Engineer: The target is elongation factor Ts from the Patescibacteria group.

Target sequence: MEKALNQGVVESYIHSNRKVGVLLELRCETDFVARTDEFKTLAHELCLQVAALNPKKSELMGQPWIKDAAKTIKDLITEYAEKLGENIVVKRFIRYEL

Starting nanobody, numbered sequentially: QVQLVESGGGVVQPGRSLRLSCAASGSVSSILIMGWYRQAPGKQRELVASINVRINKTNYADSVKGRFTISRDNSKNTMYLQMNSLKPEDTAVYYCYAKLLILYEEEEDKKYDYWGQGTQVTVSS

Here is the predicted structure of the unmutated complex.
């Protein structure tokens, strides 16, 4: 029985000024969850967060979420994992800026 | 770490009922999913029923829908499986299962799913 976090999406974001770009790999357990609108929304929100605040990977989970600073990114991911019933991890991301 | 202890198995006649219990201890606040799996001789372990303990959403295998009910008592960290209208095909070792919530990539290598010791259910004339 395979239980690894081997599914997910690679999400991209290019800021409207075309000077900031992000690729982010978000992993989950099943292809079914990876294809949901909820999972894709989380991936997009994480890209926006990275674009806005340029965290190191170790810093991302502790950052206040740009859309609601009462929640950390850890809280946001926790909410989605609870709703979707699968573990969700940020595997990697890269941010470019001119 | 989580420990899971099952009880309630036994030998019963077709058409009768059993109630399995699974007591959880340890890092129970981290549990995301609890469930019951079963394994009959010569067969692979299969999901019977699960509950997402954070939103209280249940899932059942088609073969047990309408006959089995999963529930839990949060104050006792105990999950139950009420098995009604038992059939010989339900004969198996039943395992309690728990999956912990993880949030960080480095936790993927740590143990985050746990199994009980199993309890035998035998349905026979």
């Amino acid at each position: 029985m395979e239980k690894a976090l081997n599914q997910g999406v690679v999400e991209s974001y290019i800021h409207s000024n075309r000077k900031v770009g992000v690729l982010l790999e978000l992993r989950c357990e099943t292809d079914f969850v990876a294809r949901t609108d909820e999972f894709k929304t989380l991936a997009h929100e994480l890209c926006l967060q990275v674009a806005a605040l340029n965290p190191k990977k170790s810093e991302l989970m502790g950052q206040p979420w740009i859309k609601d600073a009462a929640k950390t990114i850890k809280d946001l991911i926790t909410e989605y994992a609870e709703k979707l019933g699968e573990n969700i991890v940020v595997k990697r991301f890269i941010r470019y800026e001119l | 770490q989580v420990q899971l202890v099952e009880s309630g198995g036994g030998v019963v006649q077709p058409g009768r009922s059993l109630r399995l219990s699974c007591a959880a201890s340890g890092s129970v606040s981290s549990i995301l999913i609890m469930g019951w799996y079963r394994q009959a001789p010569g067969k692979q372990r299969e999901l019977v029923a699960s509950i997402n303990v954070r939103i209280n959403k249940t899932n059942y295998a088609d073969s047990v829908k309408g006959r089995f009910t999963i529930s839990r008592d949060n104050s006792k960290n105990t999950m139950y499986l009420q098995m009604n209208s038992l059939k010989p095909e339900d004969t198996a070792v039943y395992y309690c299962y728990a999956k912990l919530l993880i949030l960080y990539e480095e936790e993927e290598d740590k143990k985050y799913d746990y199994w009980g010791q199993g309890t035998q259910v035998t349905v026979s004339s």

Analyst: The complexes are computer models, so structures and binding outcomes alike are predictions, not measurements.

Engineer: Does swapping the binder's Glu108 to Ile tighten or loosen the modelled complex?

Analyst: It tightens it, so Ile108 joins the baseline. In CDR3, Glu108 lies against the target's Leu5, while Ile also reaches Arg27. A hydrocarbon side chain probably suits that leucine better than a charge does.

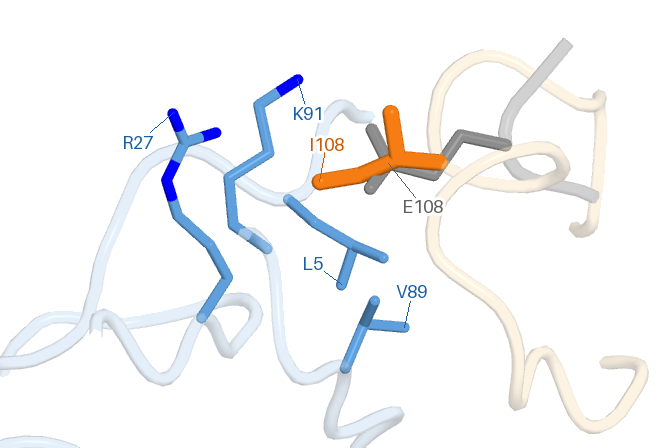
Glu108 to Ile near Leu5 and Arg27, with the old side chain gray, the new one orange and target residues blue. Throughout, dashed lines are the polar contacts of just the one model drawn; the text follows the consensus of the predictions, so the two can differ.

Engineer: Does Leu103 to Met, also in CDR3, compromise recognition?

Analyst: Yes, predicted recognition suffers, so Leu stays. Met retains the target's Met61 and Lys74 and adds Ile77. The contacts don't explain the loss, though ordering a more flexible chain may carry a cost.

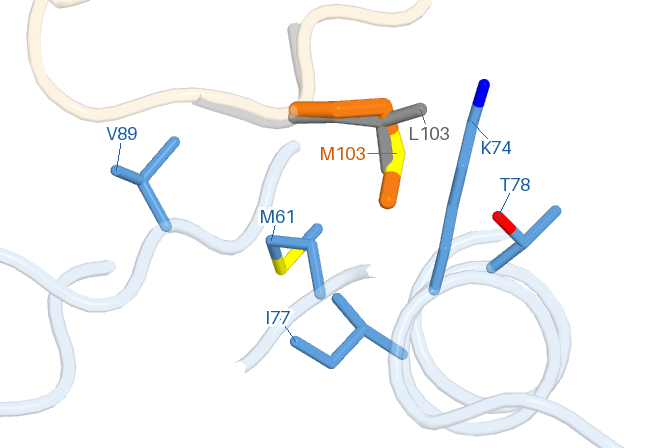
Leu103 to Met beside the target's Met61, Lys74 and Ile77.

Engineer: Give me a call on Leu100 to Glu, Leu101 to Ser and Tyr112 to Lys together: keep, cut or indifferent?

Analyst: Cut; predicted binding is far worse. In the baseline, Leu100's backbone hydrogen-bonds to the target's Asn87, Leu101 grazes the surface, and Tyr112 rests on the target's Lys3 and Glu29. The variant has no reliable placement, and no single swap can be blamed.

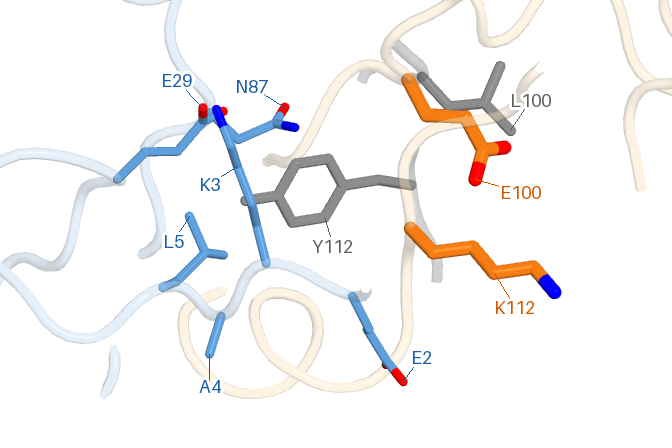
Tyr112 to Lys and Leu100 to Glu, overlaid on the earlier pose near the target's Lys3, Glu29 and Asn87.

Engineer: Is Lys99 to Ala an upgrade or a downgrade?

Analyst: A large predicted downgrade, so Lys stays. This CDR3 lysine forms a salt bridge with the target's Glu29 and a hydrogen bond to its Gly85 backbone. Ala makes neither, suggesting that the long, positive side chain is an anchor.

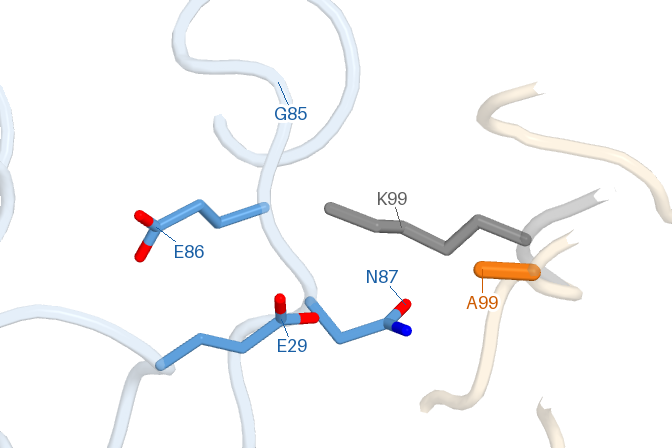
Lys99 to Ala near the target's Glu29 and Gly85.

Engineer: With Tyr104 to Asn, how would the binder fare against the baseline?

Analyst: Worse, by prediction, so Tyr remains. Its ring sits against the target's Met61, whereas Asn only skims Met61 and Val89. A small amide probably covers that greasy surface poorly.

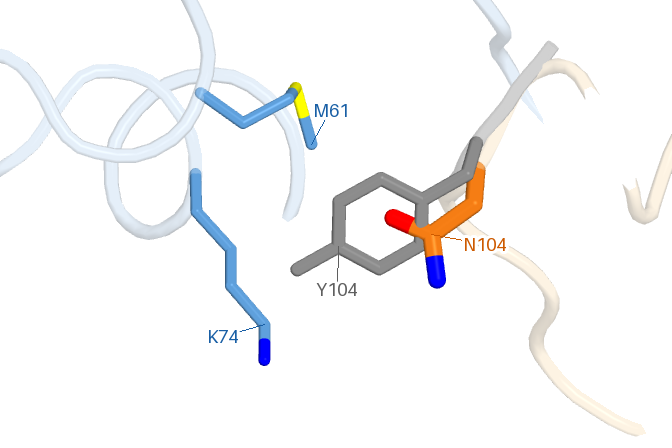
Tyr104 to Asn beside the target's Met61 and Lys74.

Engineer: Does Ile108 to Phe tighten or loosen the complex?

Analyst: It loosens the modelled complex and is dropped. Phe keeps the target's Leu5 and Arg27 and adds Val89, but the binder's Ile33, Leu103 and Tyr112 lose contacts. The ring may shift the surrounding fit.

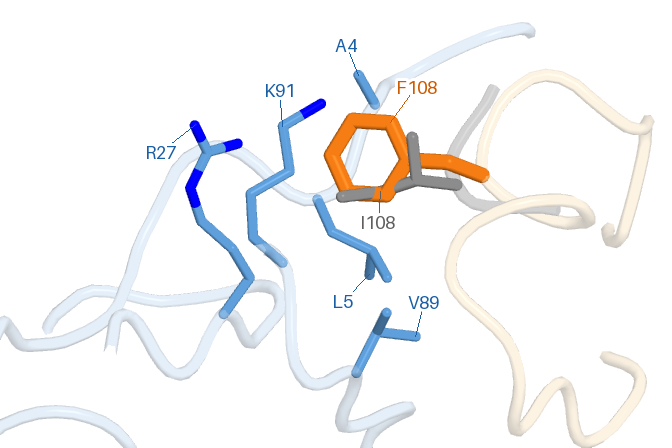
Ile108 to Phe among the target's Leu5, Arg27 and Val89.

Engineer: Does Ile108 to Tyr compromise recognition?

Analyst: Yes, in the model, so Ile stays. Tyr touches the target's Leu5 but loses Arg27, and the same binder residues give up contacts. This site seems to prefer a compact hydrophobe to a ring.

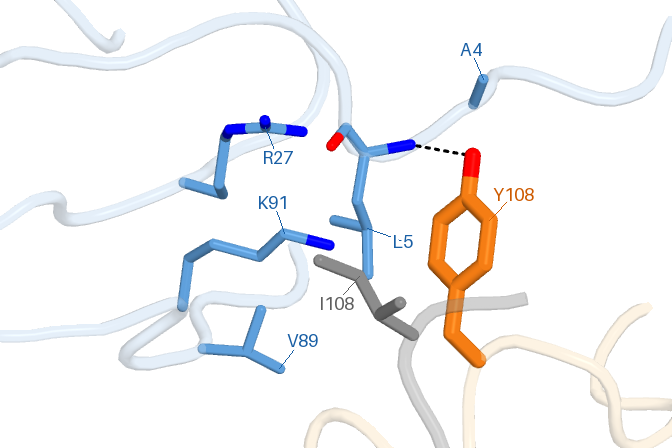
Ile108 to Tyr near the target's Leu5 and Arg27.

Engineer: Leu100 to Ser: keep, cut or indifferent?

Analyst: Indifferent; predicted binding is about flat, and the baseline keeps Leu. Both residues bond to the target's Asn87 through their backbone, which probably explains why the side chain matters little here.

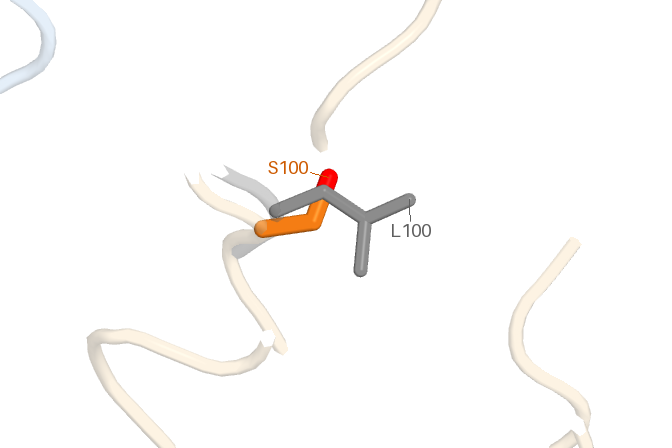
Leu100 to Ser, with no target residue close enough to draw.

Engineer: In CDR2, is Asn52 to Tyr an upgrade or a downgrade?

Analyst: A sideways move in the prediction, so it isn't adopted. Asn hydrogen-bonds to the backbone of the target's Glu82, while Tyr leans on Glu82 and Gly85. The new packing may offset the lost bond.

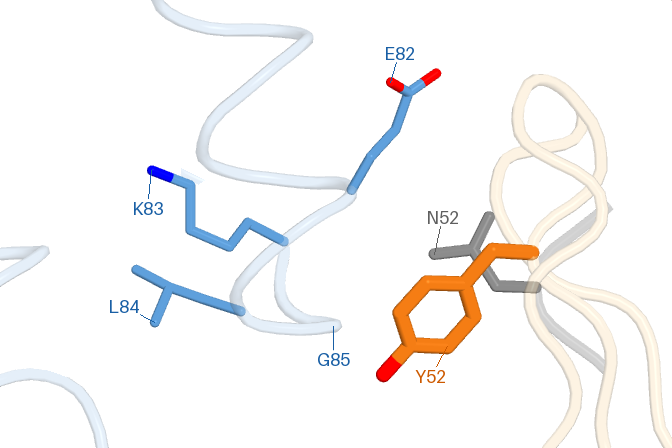
Asn52 to Tyr beside the target's Glu82 and Gly85.

Engineer: How would the binder fare with Leu32 to Tyr, Ile108 to Tyr and Asp109 to Asn?

Analyst: The model puts it below the baseline, which stands. In CDR1, Tyr32 keeps Leu's contact with the target's Glu82 and adds hydrogen bonds to Asn87. Tyr108 only brushes the target's Leu5 and Lys91, and position 109 has no lasting contact either way. Tyr108 also loses on its own, so Tyr32's worth remains unknown.

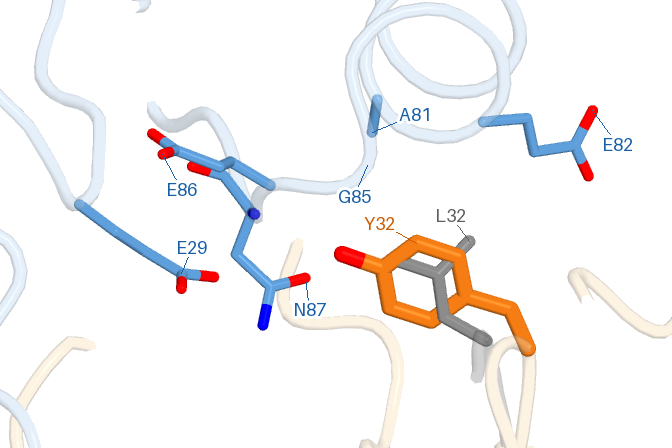
Leu32 to Tyr near the target's Glu82 and Asn87.

Engineer: Does Asn52 to Gly tighten or loosen the complex?

Analyst: It tightens the predicted complex and enters the baseline. Gly gives up the hydrogen bond and hardly meets the target's Glu82, but the binder's Val53 backbone now bonds to that residue, and its Arg54 reaches the target's Thr78. Glycine may let CDR2 settle differently.

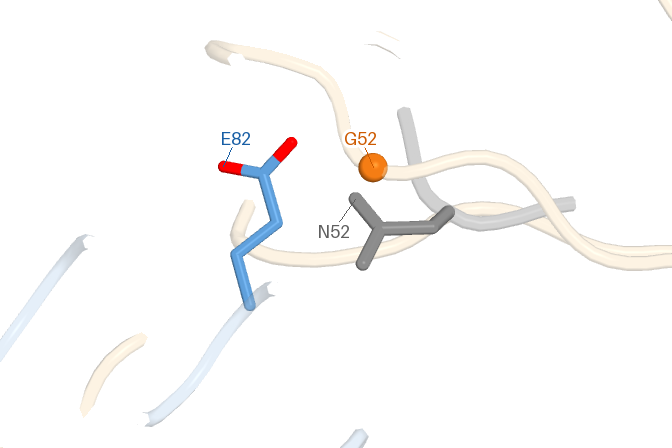
Asn52 to Gly beside the target's Glu82.

Engineer: Does Val53 to Arg compromise recognition?

Analyst: No, predicted recognition is essentially unaffected, and Val stays. Arg makes the same backbone bond to the target's Glu82, and its charge finds no salt bridge.

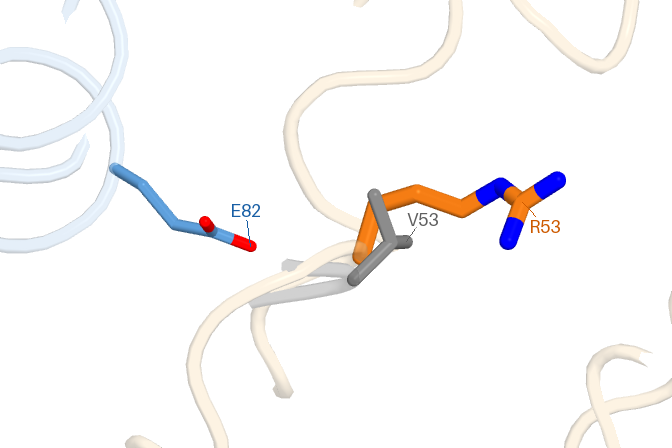
Val53 to Arg beside the target's Glu82.

Engineer: Your call on Gly52 to Val, Leu103 to Ile and Asp113 to Asn together?

Analyst: Keep all three; predicted binding improves. Val52 nestles against the target's Glu82, and the binder's Arg54 regains a salt bridge there as CDR2's backbone bonds to it disappear. Ile103 adds the target's Ile77 to Met61 and Lys74. Asn113 bonds to the target's Met1 backbone, where Asp had no stable partner. This step cannot divide the credit.

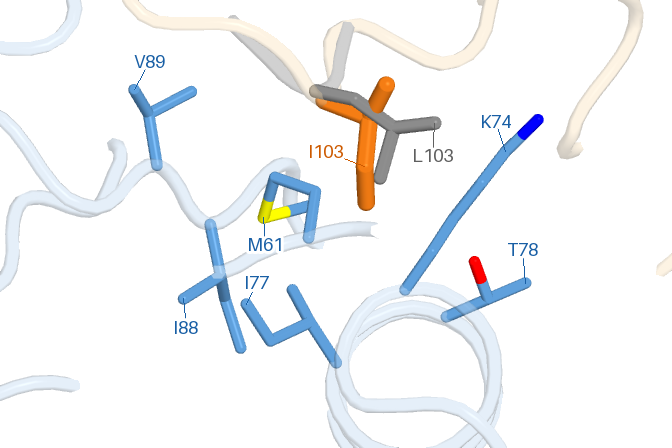
Leu103 to Ile among the target's Met61, Lys74 and Ile77.

Engineer: Are Val52 to Asn, Glu105 to Trp and Asn113 to Trp together an upgrade or a downgrade?

Analyst: A predicted downgrade, so the baseline holds. Trp105 lies against the target's Arg27, Val89 and Lys91 but forfeits Glu's salt bridges to Lys57 and Lys91. Asn52 trades packing for a bond to the target's Glu82 backbone, and Trp113 exchanges the Met1 bond for contact with Glu2. The lost charge pairing is a plausible cause, but it isn't isolated.

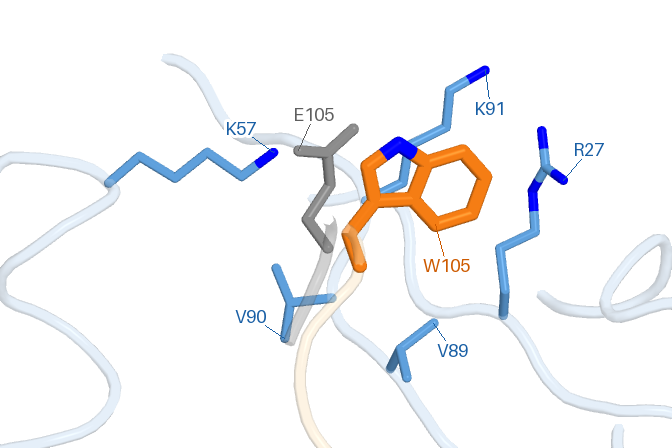
Glu105 to Trp near the target's Lys57, Val89 and Lys91.

Engineer: How would the binder fare with Tyr112 to Phe?

Analyst: Likely on par in the model, so Tyr stays. Phe loses hydrogen bonds with the target's Glu2 and Lys3 but still covers Leu5 and Glu29, and adds Ala4. The ring seems to matter more than the hydroxyl.

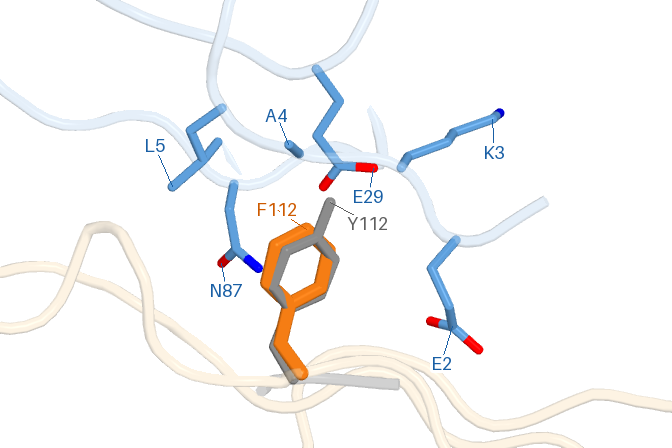
Tyr112 to Phe near the target's Lys3, Leu5 and Glu29.

Engineer: Do Lys99 to His, Ile108 to Met and Lys111 to His together tighten or loosen the complex?

Analyst: They loosen the modelled complex and are dropped. His99 reduces the salt bridge with the target's Glu29 to a hydrogen bond and loses Gly85. Met108 adds the target's Lys91 to Ile's contacts, and position 111 only grazes Glu2 either way. A weakened anchor at 99 would fit the Ala result, though the swaps aren't separated.

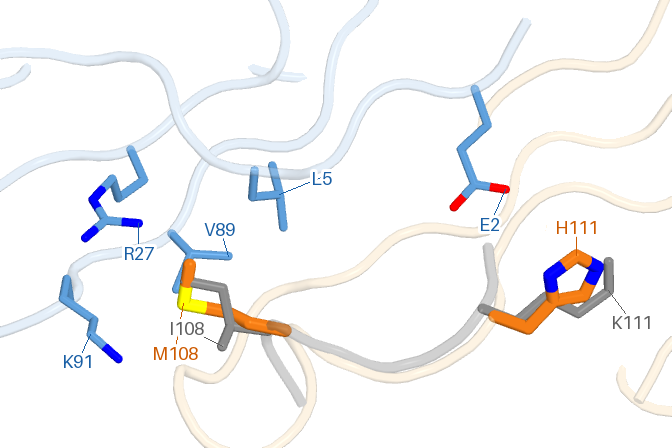
Ile108 to Met and Lys111 to His near the target's Glu2, Leu5 and Lys91.

Engineer: Which design comes out best?

Analyst: The one with Val52, Ile103, Ile108 and Asn113, predicted to bind far better than the start: QVQLVESGGGVVQPGRSLRLSCAASGSVSSILIMGWYRQAPGKQRELVASIVVRINKTNYADSVKGRFTISRDNSKNTMYLQMNSLKPEDTAVYYCYAKLLIIYEEEIDKKYNYWGQGTQVTVSS

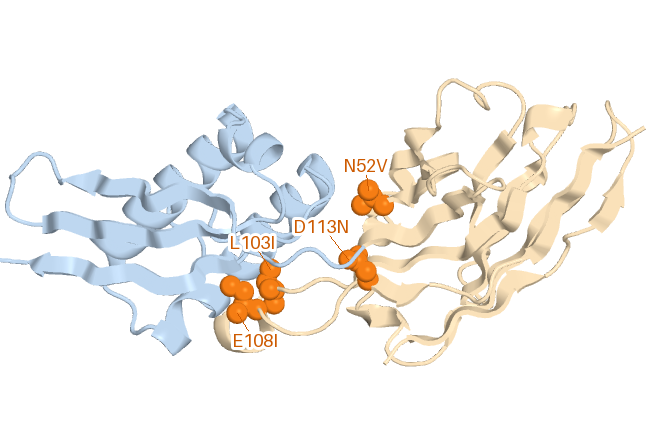
The final complex, with the target pale blue, the binder pale orange and changed side chains as orange spheres.

Engineer: What does this target want from a binder?

Analyst: The predictions favor an interface led by CDR3. They want lysine at 99 facing the target's Glu29, a compact hydrophobe at 108 against Leu5 and Arg27, and rings at 104 over Met61 and at 112 over Leu5 and Glu29. Branched side chains at 103 and an acid at 105, between the target's Lys57 and Lys91, also appear suitable, though the evidence for Ile103, Glu105 and Asn113 comes from combined swaps.

Binder positions 100 and 102 hold the target's Asn87 through their backbones. CDR1 and CDR2 gather around its Glu82, with the best designs carrying Gly or Val at 52.

The models argue against removing the charge at 99, aromatics at 108, Met at 103 and a small amide at 104. Extra contacts alone don't guarantee better predicted binding.